Side-chain substitutions in a nanobody designed against a DprA winged helix protein

The target is a DprA winged helix domain-containing protein from Acidithiobacillus, possibly a single domain of it: MNKLAAQDRDRILQCLHTMPMTVAQISQQLHLSTARVSGIVQILKSEGLIHAPRCTTGPRGKPVNLWEIHPSLKSPE

The starting nanobody is: QVQLVESGGGLVQPGGSLRLSCAASGSSFIIFLMGWYRQAPGEQRESVASMASNGKAYYADSVKGRFTISRDNAKNTVALQMNSLKPEDTAVYYCHARAFASYRVADYWGQGTQVTVSS

In silico complex, binder last:
């Protein structure tokens, strides 16, 4: 894993540690493309680090995922 | 990498109290969960108390009402106030943290501190 890719992964996790966010919100905050954020988010999801149990209203009123740190990381089990 | 340093163990009489403390240090880490496990000779390590970064606390049934966990998120410290201690609480107590560091999530452990409850 190269250093720049690892940095973006860390930055996204730090955002989600603070509060739940959509890909668009992460993209705006970190100045990364939505494509790059979406790709990293799918990897983090596949690793069990984040999930999106809820949606919020996105462009044109369509639902978009609200990502957050997976609750399994925050319990002793 | 995260290093955990415990303090506060010792010898105490039944009914007494001890306060364990643990500080996490290292570079660039996010802690999701901090807490305490214990292990008596010949037994498996068991969870005693844990606190998530959002303040949610978890306790083993055997310590509820007697032990209180607290965290200082700014200092990355956790403490365990142990009251009404019983001989069955005798064990090595390990500080535990689940954290994101070095590009992965991992569990980190202290070296352990002995708690002995005996007359």
């Amino acid at each position: 894993m190269n250093k720049l890719a690892a940095q973006d992964r860390d930055r996204i996790l730090q955002c989600l540690h603070t509060m739940p966010m959509t890909v668009a919100q992460i993209s705006q905050q970190l100045h990364l493309s939505t494509a790059r954020v979406s790709g990293i988010v799918q990897i983090l999801k596949s690793e069990g680090l984040i999930h999106a149990p809820r949606c919020t209203t996105g462009p044109r009123g369509k639902p978009v995922n609200l990502w957050e740190i997976h609750p399994s990381l925050k319990s002793p089990e | 990498q995260v290093q955990l340093v415990e303090s506060g163990g010792g010898l105490v009489q039944p009914g007494g109290s001890l306060r364990l403390s643990c500080a996490a240090s290292g570079s660039s880490f996010i802690i999701f969960l901090m807490g305490w496990y214990r292990q008596a000779p010949g037994e498996q390590r068991e969870s005693v108390a844990s606190m998530a970064s959002n303040g949610k606390a978890y306790y083993a049934d055997s310590v509820k009402g007697r032990f209180t966990i607290s965290r200082d998120n700014a200092k990355n410290t956790v403490a365990l106030q142990m009251n009404s201690l019983k001989p069955e609480d005798t064990a090595v107590y390990y500080c535990h943290a689940r954290a994101f560091a070095s590009y992965r999530v991992a569990d980190y452990w202290g070296q352990g501190t002995q708690v002995t409850v005996s007359s």

Residues are numbered sequentially along each chain, without an antibody numbering scheme. All structures and effects on binding come from computation, not measurement.

The nanobody sits against a helical face of the target and its C-terminal tail. In CDR1, I30 rests on target Q14 and H17, F32 on target I69 and L73, and L33 along target K74 to P76. In CDR2, S50, A52 and Y58 meet the same K74 to P76 stretch. In CDR3, R98 hydrogen-bonds to the tail's backbone, F100 and Y103 lie on the helix running through target A6 to L13, and V105 touches target L49.

1. Computationally, the nanobody carrying F100→L binds comparably to the starting design, which remains the running best. Leucine packs against target D10 and L13 as phenylalanine does, suggesting that this CDR3 contact does not require an aromatic ring.

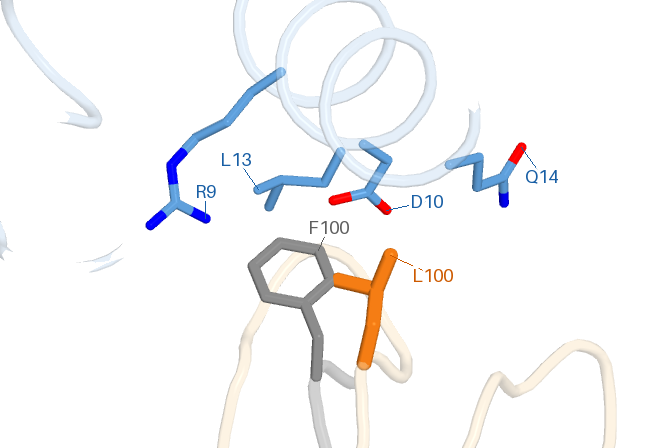
F100→L near target R9, D10, L13 and Q14, with the old side chain gray, the new one orange and target residues blue. Dashes in these pictures mark polar contacts in a single prediction; a bond that most other predictions lack is treated as absent in the text.

2. There is reason to expect that V105→W makes binding much weaker. Valine touches target L49, whereas the tryptophan variant cannot be placed with confidence. The large indole may crowd this hydrophobic edge.

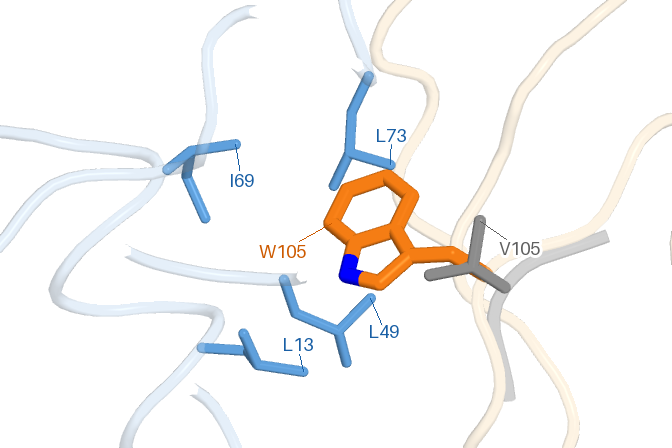
V105→W laid onto the earlier design's pose, near target L13, L49, I69 and L73.

3. After F32→L, S50→G and Y103→V together, predicted binding deteriorates sharply, and no reliable pose emerges. Each substitution shrinks a contacting side chain: F32 against target I69 and L73, S50 against target P76, and Y103 against target A6 and D10. Lost packing is plausible, but the effects cannot be separated.

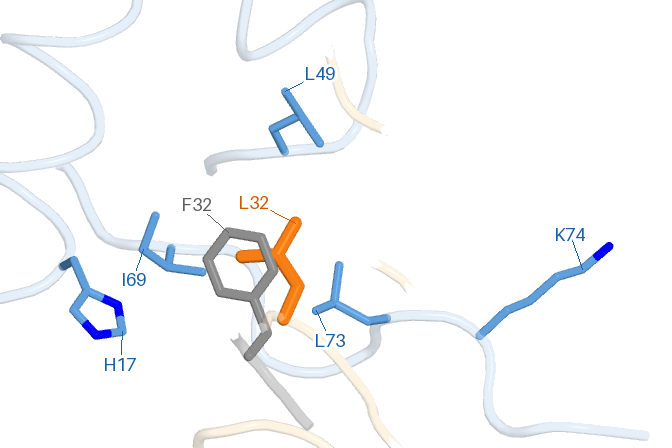
F32→L near target H17, L49, I69, L73 and K74.

4. With S53→L, the nanobody is modelled to bind far less favorably than the running best. This CDR2 serine only grazes target H17 and K74, and leucine leaves the pose uncertain. A bulky nonpolar group may fit poorly beside these polar residues.

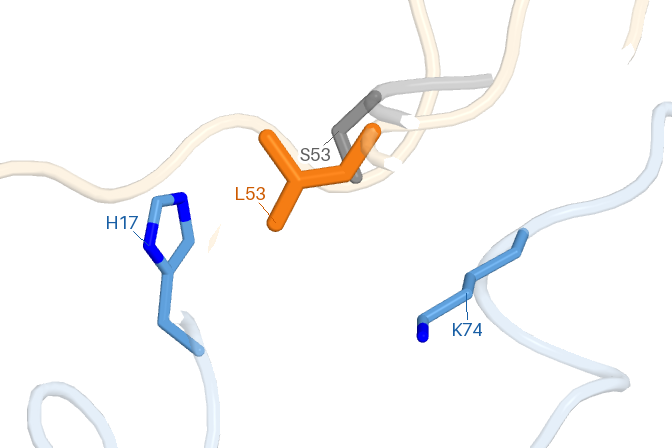
S53→L near target H17 and K74.

5. Combining F32→N, F100→L and Y103→H is expected to weaken binding greatly, and the complex has no dependable model. F100→L is tolerated alone, so suspicion falls on the other substitutions. Asparagine offers a polar amide to hydrophobic target I69 and L73, while histidine puts a smaller ring where tyrosine meets target A6 and D10.

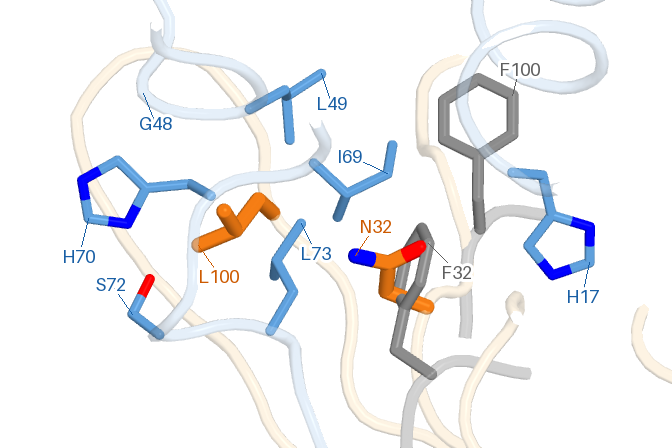
F32→N and F100→L near target H17, L49, I69 and L73.

6. After Y103→M, predicted binding deteriorates. Tyrosine packs on target A6 and D10, and its backbone hydrogen-bonds to target R9; the methionine variant has no trustworthy placement. A flexible chain may cover this helix less well than a flat ring.

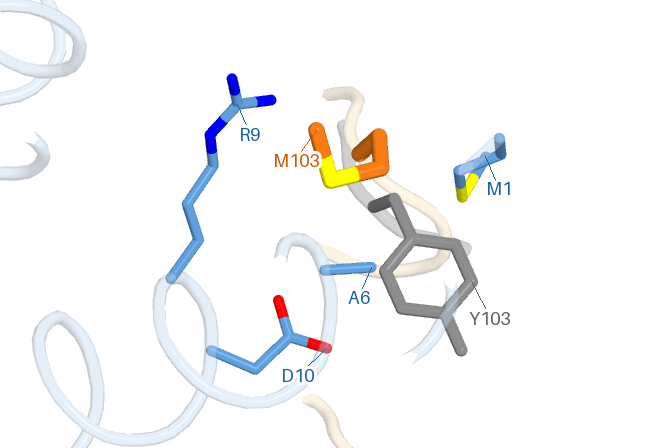
Y103→M near target M1, A6, R9 and D10.

7. Computationally, the variant carrying Y58→G, F100→L and V105→P binds far worse than the running best. Its pose is unresolved. Glycine removes the ring that lies on target S75 and P76 and the hydrogen bond to the target K74 backbone, while proline may distort CDR3 near target L49. Either could contribute.

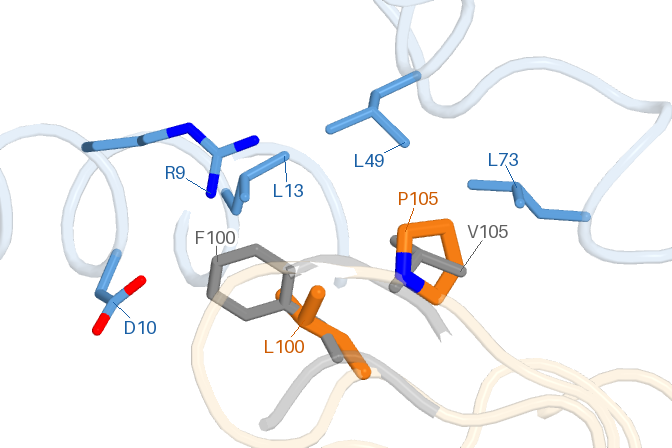
F100→L and V105→P near target R9, D10, L13, L49 and L73.

8. There is reason to expect that N54→E makes binding stronger, and this variant becomes the running best. Asparagine has no consistent contact with the target, but glutamate forms a salt bridge from CDR2 to target K74. Added reach and a complementary charge probably explain the gain.

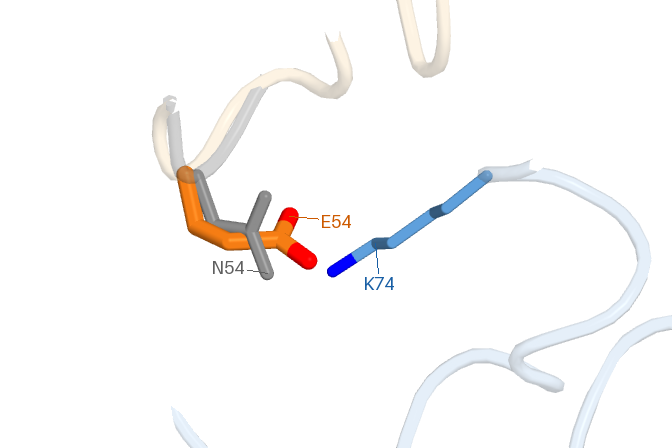
N54→E near target K74.

9. Following S53→R, modelled binding declines. Arginine packs against target H17 and hydrogen-bonds to it, where serine hardly makes contact, but nanobody Y103 loses its packing on target D10. Accommodating the long side chain may shift the interface at a greater cost than the new bond repays.

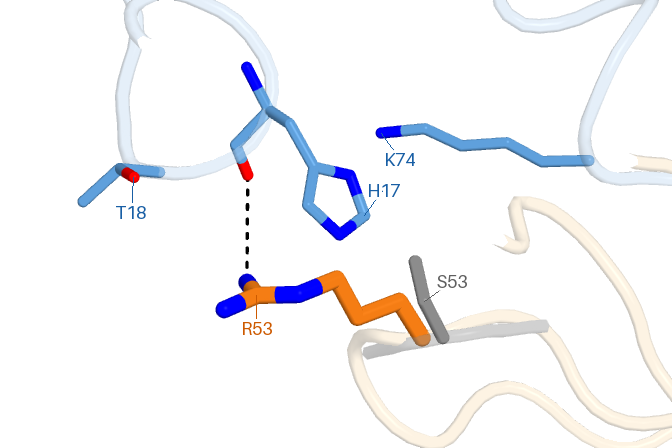
S53→R near target H17, T18 and K74.

10. Computationally, the nanobody carrying S50→V, F100→W and Y103→F compares favorably with the running best, and all three substitutions are carried forward. Valine keeps the contact with target P76. Tryptophan retains target L13, reaches target L49 and hydrogen-bonds to target D10, as its ring NH allows. Phenylalanine still covers target A6 and D10, although the backbone bond to target R9 disappears, as does the bond from nanobody Y58 to the target K74 backbone. The tryptophan contacts are a plausible source of the gain, but no variant isolates them.

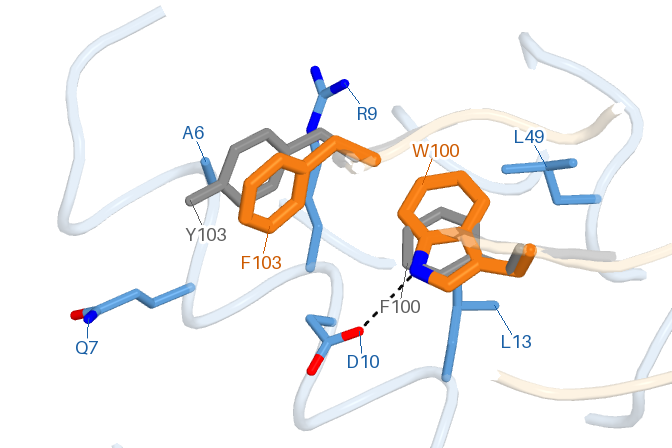
F100→W and Y103→F near target A6, R9, D10, L13 and L49.

11. I30→Y is expected to make binding much weaker. Isoleucine nestles against target L13, Q14 and H17, while tyrosine yields no credible pose. Its long, rigid ring may not fit this part of the helix.

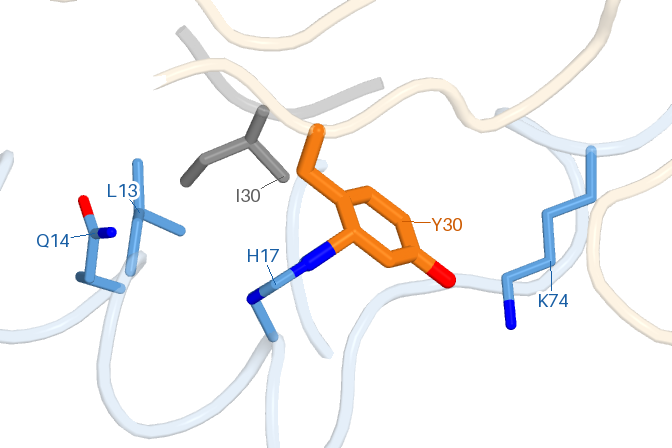
I30→Y near target L13, Q14, H17 and K74.

12. After R98→L, predicted binding falls steeply and the placement becomes uncertain. In the running best, arginine packs on target L73 and hydrogen-bonds to the backbone of target S72, L73 and S75. Leucine's side chain cannot donate such bonds, so the tail probably loses an anchor.

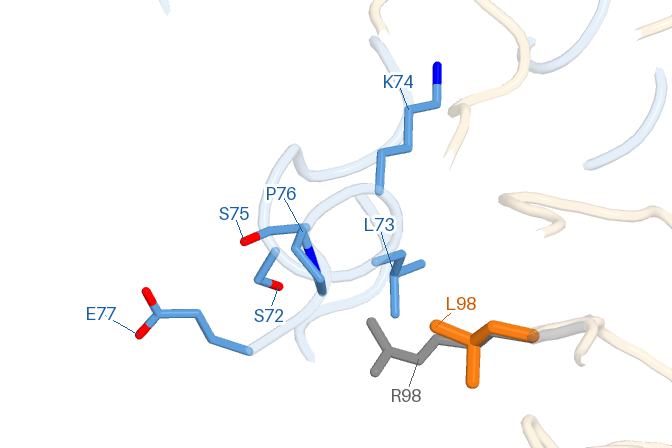
R98→L laid onto the earlier design's pose, near target S72 through E77.

13. With A52→N, the nanobody is computed to bind more favorably, giving a new running best. Asparagine keeps alanine's packing on target K74 and adds a hydrogen bond to its backbone. Nanobody E54 now packs on that lysine too, so the amide seems to help CDR2 close around it.

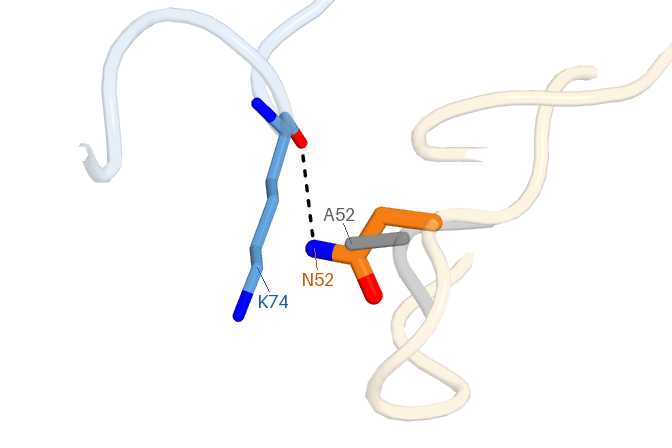
A52→N near target K74.

14. There is reason to expect that S53→D greatly weakens binding. Serine's light touch on target H17 and K74 gives way to an unreliable pose, despite a charge that might suit lysine. Since leucine, arginine and aspartate all fare worse here, small size may matter more than charge.

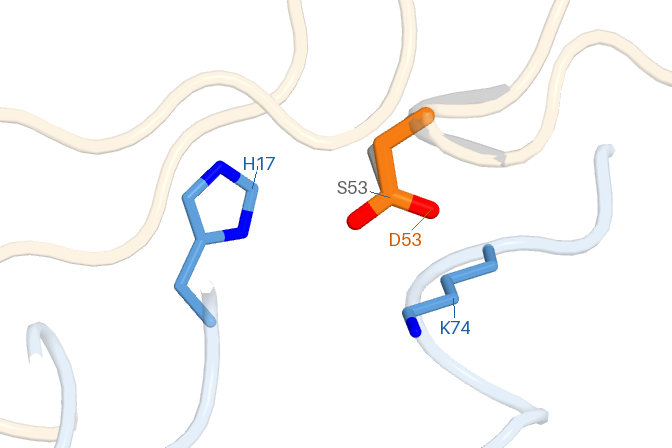
S53→D laid onto the earlier design's pose, near target H17 and K74.

15. After Y58→L, predicted binding deteriorates markedly. Leucine still touches target P76, but nanobody E54 loses its packing on target K74, and nanobody R98 loses its bonds to the backbone of target S72 and L73. The tyrosine ring may hold the tail in position for these neighbors.

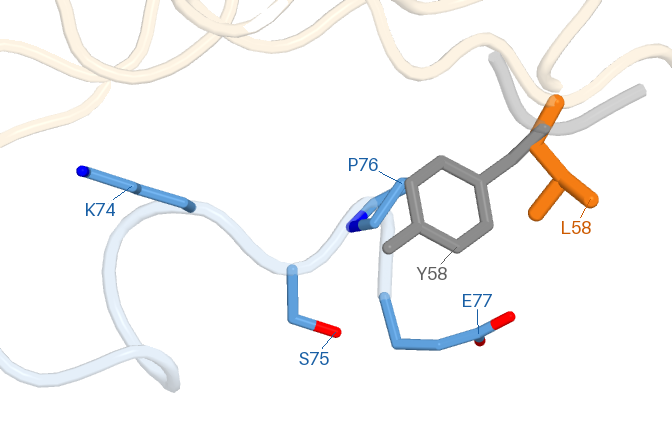
Y58→L near target K74, S75, P76 and E77.

16. Computationally, the variant carrying F32→R binds far less well than the running best. Phenylalanine covers target I69 and L73, whereas arginine produces no convincing pose. Burying a charge against these hydrophobic residues is probably costly.

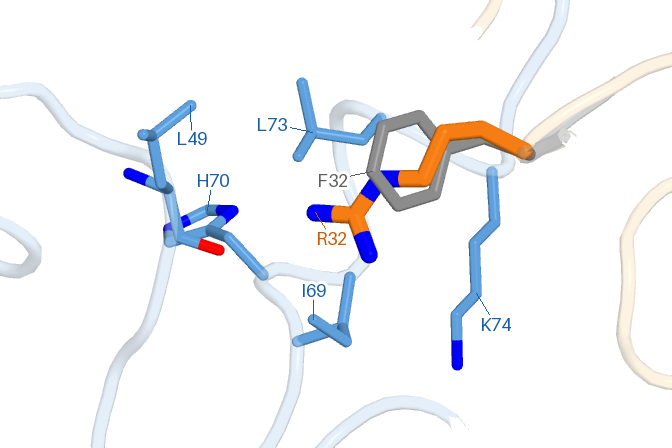
F32→R laid onto the earlier design's pose, near target L49, I69, L73 and K74.

17. Together, S28→D, I30→W and E54→D are expected to weaken binding severely, and the pose is in doubt. In CDR1, aspartate replaces a serine that hydrogen-bonds to target D10, bringing like charges together. Tryptophan may crowd target L13, Q14 and H17, and the shorter acid at position 54 may struggle to reach target K74. Their individual shares are unknown.

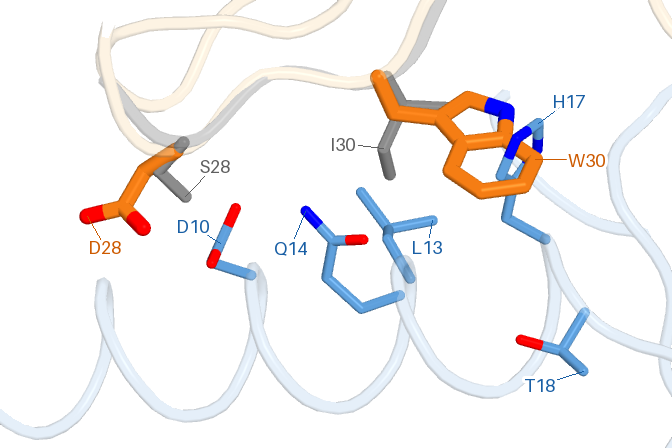
I30→W and S28→D laid onto the earlier design's pose, near target D10, L13, Q14 and H17.

The best design overall is variant 13, which carries S50→V, A52→N, N54→E, F100→W and Y103→F. It is predicted to bind far better than the starting nanobody, with moderate confidence in the modelled interface.

Its sequence is: QVQLVESGGGLVQPGGSLRLSCAASGSSFIIFLMGWYRQAPGEQRESVAVMNSEGKAYYADSVKGRFTISRDNAKNTVALQMNSLKPEDTAVYYCHARAWASFRVADYWGQGTQVTVSS

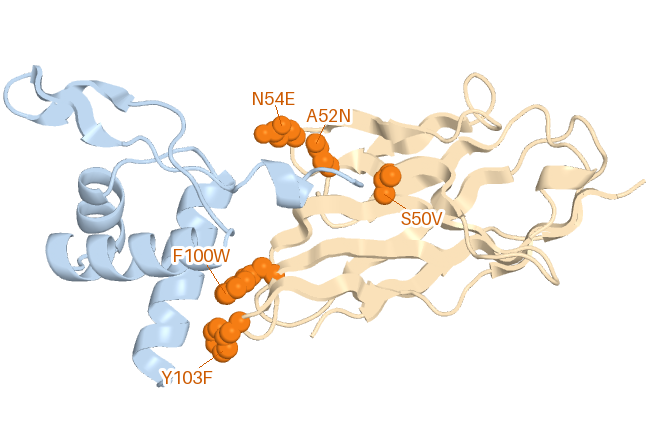
The final complex, with the target pale blue, the nanobody pale orange and side chains that differ from the start as orange spheres.

The predictions favor a nanobody that holds the target's tail with polar groups and covers its hydrophobic residues with well-fitted side chains. Along the tail, they favor arginine at 98 for backbone hydrogen bonds, asparagine at 52 and glutamate at 54 around target K74, and tyrosine at 58 against target P76. Phenylalanine at 32 suits target I69 and L73, and isoleucine at 30 suits target L13, Q14 and H17. Tryptophan at 100, phenylalanine at 103 and valine at 50 are favored as a set, with the rings covering the helix around target D10. The predictions disfavor anything tried in place of the small serine at 53, large aromatics at 30 or 105, positive charge at 32, methionine in place of the ring at 103, and leucine at 58 or 98.